# Refining a nanobody against a TusA family sulfurtransferase

The target is a TusA family sulfurtransferase from Nitrososphaerota, or possibly one domain of it. The site spans a helical surface, a neighboring loop and the N-terminal tail. The binder is a nanobody of 118 residues. All structures and outcomes here are computed, with no laboratory measurement behind them.

Target sequence: MSQGIQIPAGLLRRLEPNRYQLDLRGYTCPYPQLYTARALKEIEKDAILEILIDNPPSRETVPRTIRNNKQEYLGTETQGPGTWKILARKITD

Starting nanobody: QVQLQESGGGLVQAGGSLRLSCAASAASGGIEYMGWYRQAPGKERAAAAAAYDTGIIYAADSVKGRFTISRDNAKNTVYLQMNSLKPEDTAVYYCAAITDDEDLYLYWGQGTQVTVSS

Computed backbone of the complex, before any changes:
Amino acid sequence: MSQGIQIPAGLLRRLEPNRYQLDLRGYTCPYPQLYTARALKEIEKDAILEILIDNPPSRETVPRTIRNNKQEYLGTETQGPGTWKILARKITD
Amino acid sequence: QVQLQESGGGLVQAGGSLRLSCAASAASGGIEYMGWYRQAPGKERAAAAAAYDTGIIYAADSVKGRFTISRDNAKNTVYLQMNSLKPEDTAVYYCAAITDDEDLYLYWGQGTQVTVSS
Repeated sequence: MSQGIQIPAGLLRRLEPNRYQLDLRGYTCPYPQLYTARALKEIEKDAILEILIDNPPSRETVPRTIRNNKQEYLGTETQGPGTWKILARKITD
Repeated sequence: QVQLQESGGGLVQAGGSLRLSCAASAASGGIEYMGWYRQAPGKERAAAAAAYDTGIIYAADSVKGRFTISRDNAKNTVYLQMNSLKPEDTAVYYCAAITDDEDLYLYWGQGTQVTVSS
């Protein structure tokens, strides 16, 4: 049985034109990568997506998902103990 | 399109062991993620353990040291060895998978019942 993935309300927010935040703290595998893939399809080309995570494996799986979606992985920043911010740019529709 | 076939559930005495298997058919590409989730009566479905094709492993704190996940990438099959079972491990166990492609979908098996009697 398969299902399409919808981002829970409130997690994807526009911060300013062409810049979005996807707050995935509190989510464990495989949801951070699933919601990241969905968000990349929903935002406009050239936008920056900030992805907040606190699930350690997501440091590897979210960048993989960004690249598999043909988008640009810009880097990962430590935000505090057990919390990271991953940056992506949507470069293809 | 992925089909998941689960096996190995059943009834076991507390302190006993069970081994679950889940085989995935892949339409194309590989299977990036395979994992086991469980849902006890009256509770939400929660992750138990999962394995990525790269060797990354996840296990919930409630099962660490008792459950061991392993994966055969050539067969697209994941195994969950459950030791030292407790009555609170009673649940329906679901296999889940994600393919390694651009359009991620979370695929689920039908579930297999595990019942641990005291």

Numbering runs sequentially along each chain and follows no antibody scheme. In the starting model, binder E32, D53 and D100 gather around target R64, while binder Y33, I98 and L106 cover target P30. The nanobody's CDR3 loop also reaches target L34, K41 and the tail.

## E32D

E32D, in CDR1, is evaluated for its effect on binding, and the prediction is unfavorable. Binder E32 hydrogen-bonds to target Q33, packs against target R64 and forms a salt bridge with it. The variant has no reliable pose. Aspartate keeps the charge but is one carbon shorter, so reach may matter here.

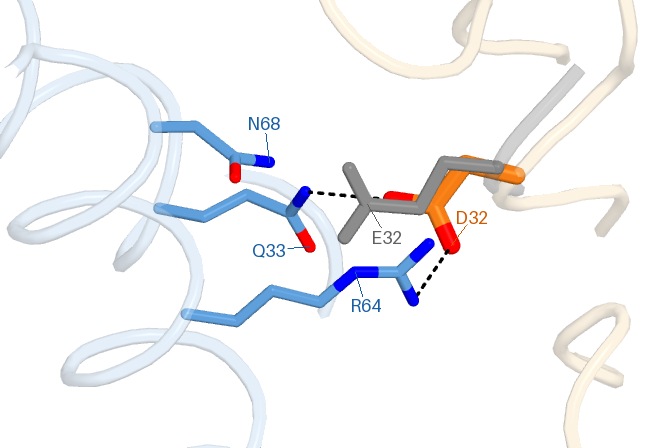
E32D beside target Q33, R64 and N68, with the old side chain gray, the new one orange and target residues blue. Here and below, any dashes link polar atoms that lie close in one sampled model; the text counts only contacts that most of the models share.

## Y33W and I98V

For Y33W with I98V, the predicted call is worse. Binder Y33 in CDR1 rests on target C29 and P30, and binder I98 in CDR3 on target P30 and L34. Enlarging one and trimming the other may spoil the fit around the proline, but the variant cannot be placed with confidence.

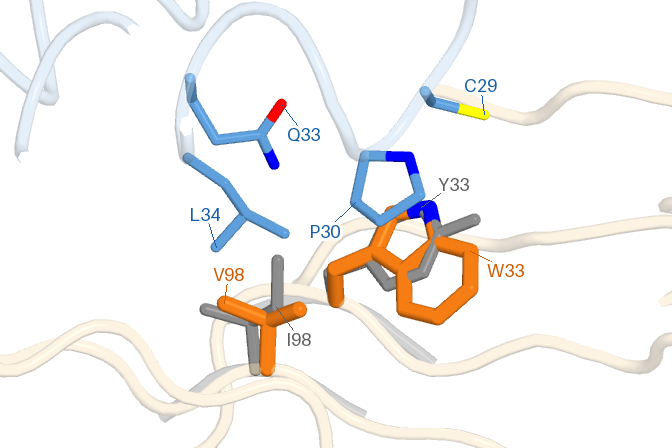
Y33W and I98V with target C29, P30, Q33 and L34.

## E32D and Y105K

As far as predicted binding goes, E32D with Y105K is detrimental. Besides shortening the acid, it replaces a CDR3 ring that lies against target G4 with a flexible, charged chain. No dependable pose emerges. E32D alone does the same, so little can be said about the lysine.

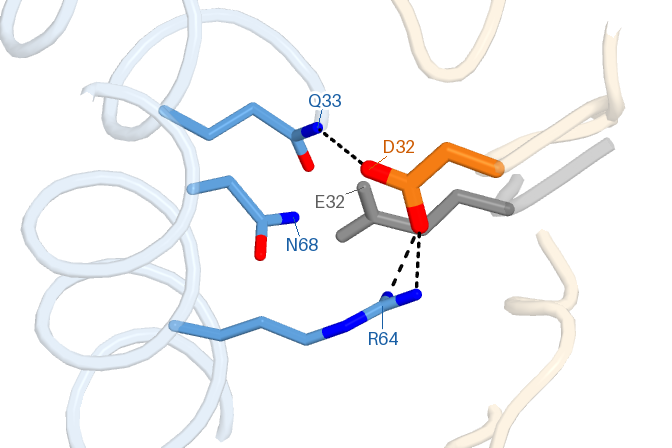
E32D with target Q33, R64 and N68.

## D53E

According to the prediction, the D53E variant binds worse than the best design so far. Binder D53 in CDR2 forms a salt bridge with target R64, and with glutamate the pose becomes uncertain. The charge is again preserved, which suggests that the acids around this arginine need particular lengths.

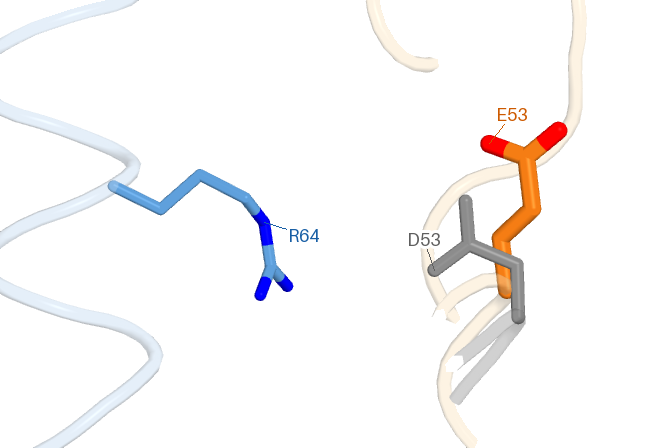
D53E with target R64.

## E32M and Y105M

In the presence of E32M and Y105M, predicted binding appears diminished. Methionine cannot supply the salt bridge from binder position 32 to target R64, and it lacks the flat ring that position 105 sets against target G4. With no trustworthy pose, either loss could be responsible. The starting design remains the reference.

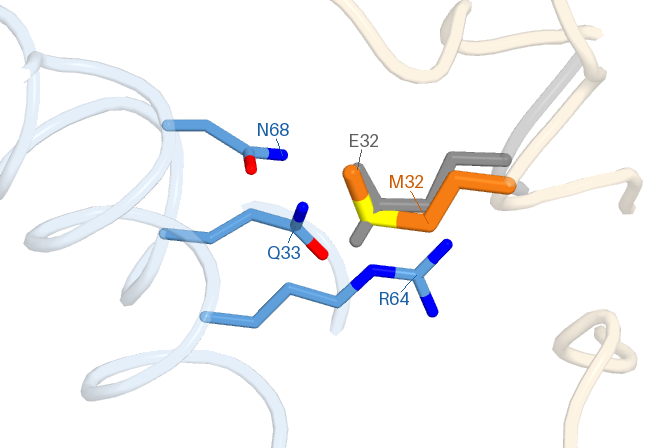
E32M with target Q33, R64 and N68.

## L104Q

L104Q, in CDR3, is evaluated next, and the predicted effect is strongly favorable. The leucine packs against target Q33, L34 and A37. Glutamine still packs against L34 and A37, reaches target T65 and hydrogen-bonds to Q33. Its amide probably suits this partly polar surface better, although binder D103 loses its salt bridge to target K41. L104Q is carried forward.

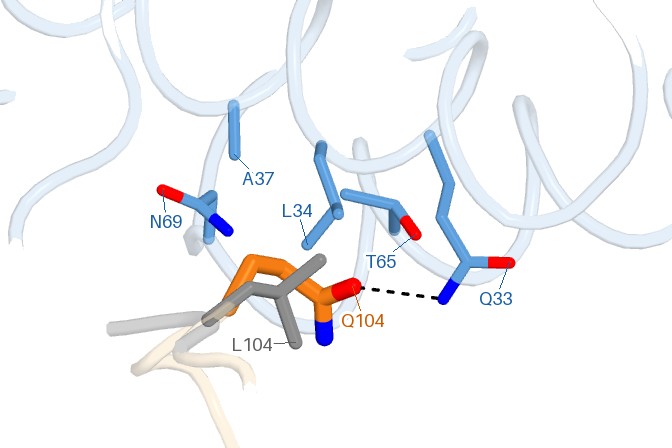
L104Q with target Q33, L34, A37, T65 and N69.

## Y33F

For Y33F, the predicted call is worse. In the best design so far, binder Y33 packs only against target P30. Phenylalanine, which lacks the hydroxyl, also reaches target C29. Binder Y37 regains a hydrogen bond to the C29 backbone, and binder L106 returns to P30. These added contacts do not explain the decline, and the variant is set aside.

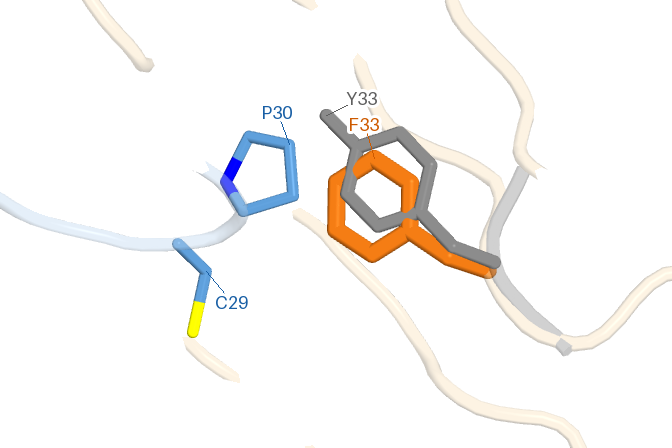
Y33F with target C29 and P30.

## Y33F and Q104D

As far as predicted binding goes, Y33F with Q104D is beneficial. Binder F33 again covers target C29 and P30. Position 104 gives up its hydrogen bond to target Q33 and shifts along the helix: aspartate forms a salt bridge with target R38, packs against K41 and makes a backbone hydrogen bond with I5 in the tail. Binder D103 recovers its bridge to K41, while binder D100 and E102 lose hydrogen bonds to target N68 and N69.

Since Y33F alone is unfavorable, the gain points to Q104D, probably because it brings an acid to a basic patch. Both replacements are carried forward.

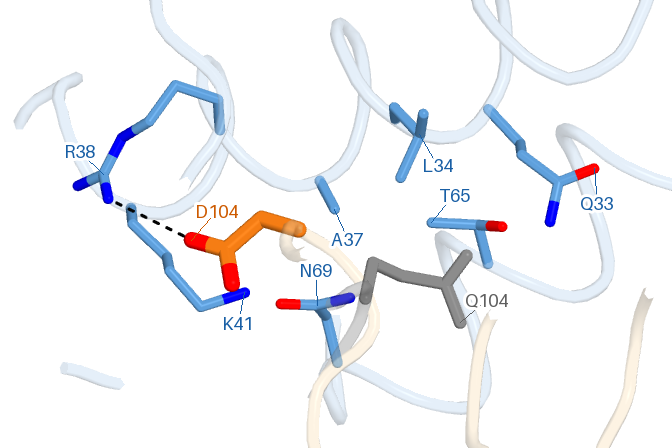
Q104D with target Q33, L34, A37, R38 and K41.

## F33L and I98M

According to the prediction, the F33L and I98M variant binds far worse than the best design so far. Binder L33 keeps target P30 but loses C29, and binder M98 keeps target Q33 and L34 but loses P30. Binder L106 and W108 also lose hydrogen bonds to the target's tail. Both new side chains are nonpolar, so shape appears to matter as well as hydrophobicity.

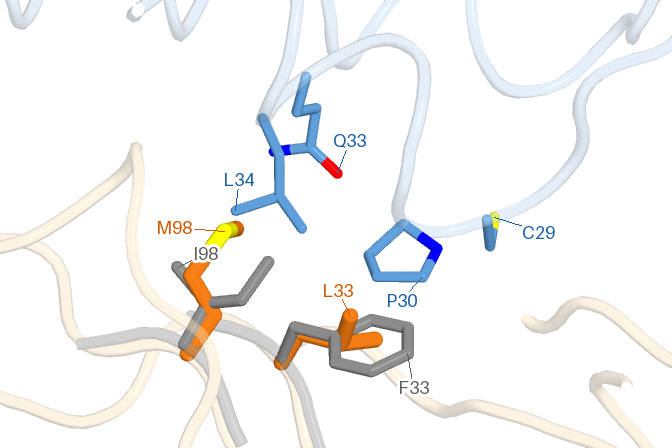
F33L and I98M with target C29, P30, Q33 and L34.

## D100S and L106A

In the presence of D100S and L106A, both in CDR3, predicted binding appears greatly diminished. Serine loses the salt bridge to target R64 and finds no lasting partner. Alanine retains the backbone hydrogen bond to target Q3 but is too small to pack against target Y31 and L34. The two losses cannot be weighed separately.

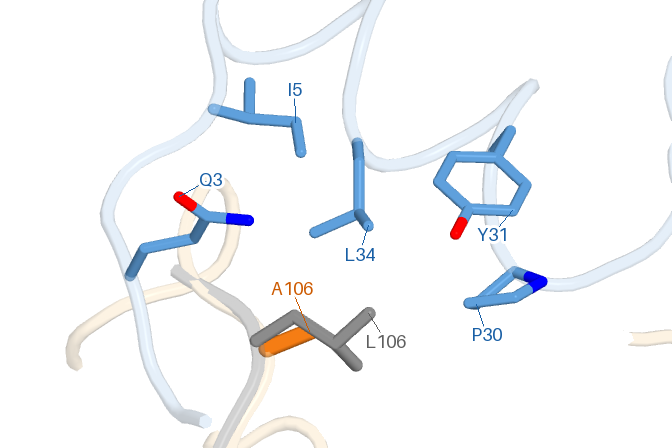
L106A with target Q3, I5, P30, Y31 and L34.

## E32Q and L106S

E32Q with L106S is evaluated for binding, and the prediction is strongly unfavorable. Glutamine removes the charge facing target R64, and serine removes the nonpolar bulk against target Y31 and L34. Either could weaken the interface, but the modelled pose is too uncertain to say which.

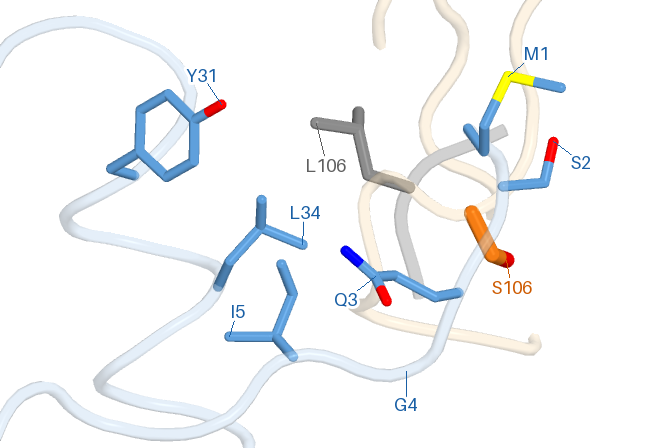
L106S laid onto the earlier design's pose, with target Q3, I5, Y31 and L34.

## D53Y and Y58S

For the CDR2 pair D53Y and Y58S, the predicted call is far worse. Binder Y53 makes no persistent contact in place of the salt bridge to target R64. Binder D100 also loses its bridge to R64, and binder E32 its hydrogen bond to target Q33. Position 58 only grazes the target before and after, so disruption around the arginine is the likelier cause, though it is not isolated.

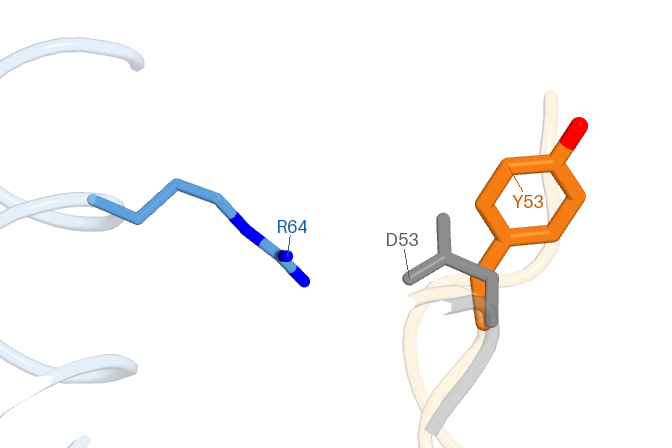
D53Y with target R64.

## D104S

As far as predicted binding goes, D104S is highly detrimental. The salt bridge to target R38, the packing against K41 and the backbone bond to I5 all disappear, and serine merely brushes target L34, A37 and T65. Polarity alone seems insufficient, as serine has neither aspartate's charge nor glutamine's reach.

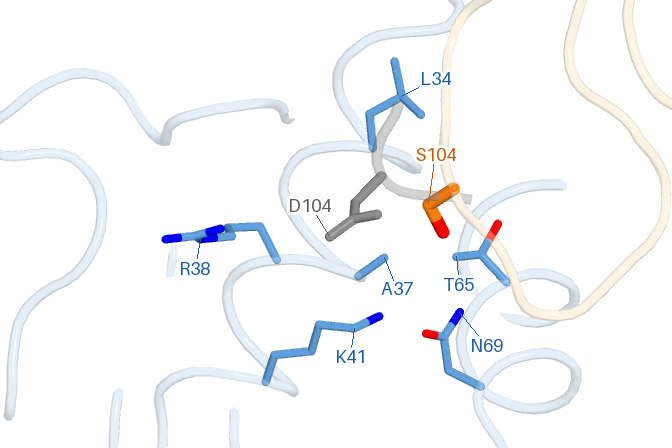
D104S with target L34, A37, R38, K41 and T65.

## Y58N and I98M

According to the prediction, the Y58N and I98M variant binds worse than the best design so far. Binder N58 trades a glancing contact with target T28 for packing against P57. Binder M98 keeps only target L34, losing P30 and Q33. Methionine misses the proline in both variants that carry it, hinting that a branched side chain fits better.

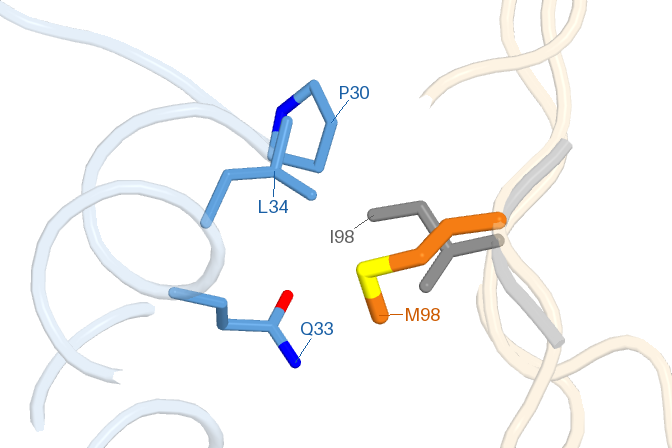
I98M with target P30, Q33 and L34.

## D104V and L106T

In the presence of D104V and L106T, predicted binding appears sharply diminished. Valine cannot pair with the charge of target R38, and threonine offers target Y31 and L34 less nonpolar surface than leucine does. These are plausible causes only, since no convincing pose is found.

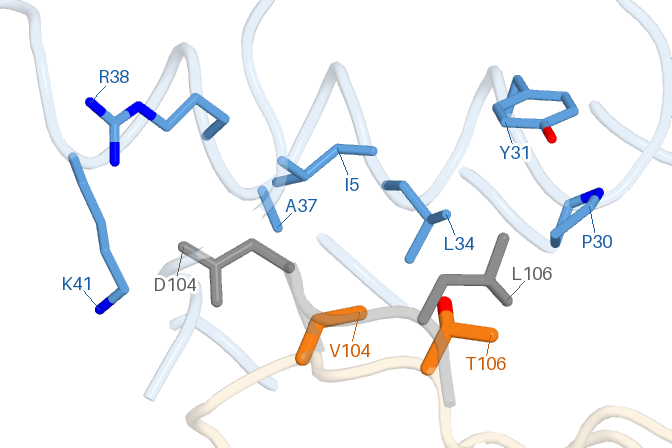
D104V and L106T with target I5, Y31, L34, R38 and K41.

## Y58F and D103R

Y58F with D103R is evaluated for binding, and the prediction is unfavorable. Binder F58 packs against target C29. In CDR3, D103 packs against target A37, bridges to K41 and hydrogen-bonds to N69. Arginine instead rests on target N68, with its positive charge near target R64. Repulsion may contribute, and binder D100 and D104 also lose their bridges to target R64 and R38.

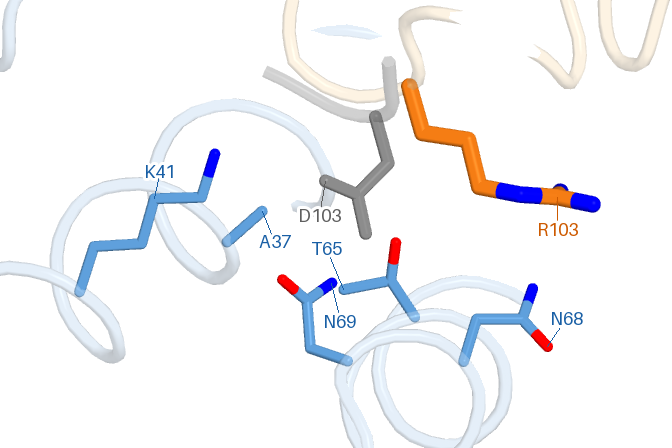
D103R with target A37, K41, T65, N68 and N69.

## Y52H and D103W

For Y52H with D103W, the predicted call is far worse. In CDR2, histidine keeps the hydrogen bond to target Q33 and the contact with T61, but loses tyrosine's packing against C29 and Q33. Binder W103 leaves target K41 to lie on R64, T65 and N68, and binder D100 loses its bridge to R64. The smaller ring, crowding by the larger one, or both may be at fault.

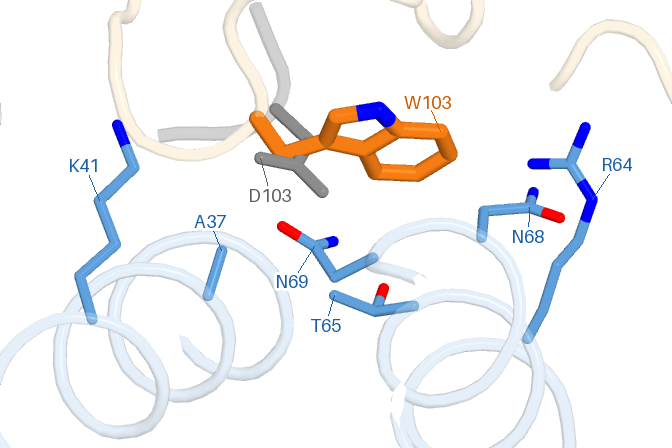
D103W with target K41, R64, T65 and N68.

## I98V and D103L

As far as predicted binding goes, I98V with D103L is beneficial. Binder V98 lets go of target Q33 but keeps P30 and L34. Binder L103 packs against target N68 and N69, while binder D104 packs against R38 and now bridges to both R38 and K41. Leucine may suit this spot because it is neutral and less bulky than tryptophan, though neither replacement is tested alone. Binder D100 loses its bridge to target R64 here too, so that bridge appears dispensable. Both replacements are kept.

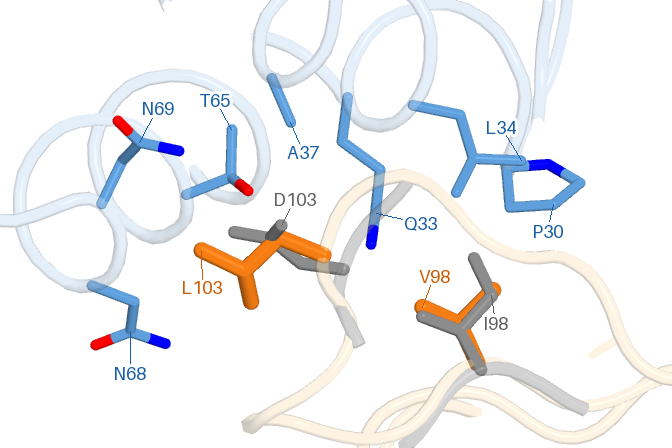
I98V and D103L with target P30, L34, N68 and N69.

## The resulting design

The best design overall differs from the start by Y33F, I98V, D103L and L104D. It is predicted to bind far better, with a confidently modelled interface.

Final nanobody: QVQLQESGGGLVQAGGSLRLSCAASAASGGIEFMGWYRQAPGKERAAAAAAYDTGIIYAADSVKGRFTISRDNAKNTVYLQMNSLKPEDTAVYYCAAVTDDELDYLYWGQGTQVTVSS

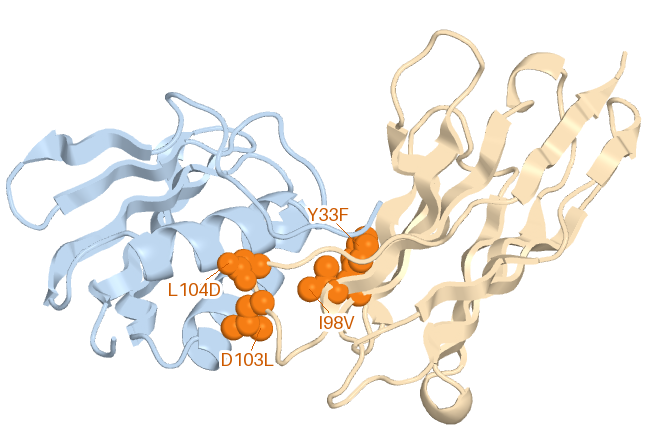
The final complex, with the target pale blue, the binder pale orange and side chains that differ from the start as orange spheres.

## What the target wants from a binder

The predictions favor acids facing the target's basic residues: binder E32 and D53 at R64, and binder D104 at R38 and K41. Length counts, since even exchanging aspartate and glutamate at 32 or 53 is unfavorable.

Across target C29, P30, Y31 and L34, they favor closely fitted nonpolar side chains: an aromatic ring at binder position 33, branched valine or isoleucine at 98, and leucine at 106. Binder Y52 adds packing and a hydrogen bond to target Q33, and L103 covers target N68 and N69. Backbone hydrogen bonds from binder D104, L106 and W108 hold the target's tail.

The predictions argue against serine at binder position 104. With less certainty, because these replacements come in pairs, they also disfavor removing the acids at 32 and 53, tryptophan or leucine at 33, methionine at 98, small side chains at 106, and arginine or tryptophan at 103.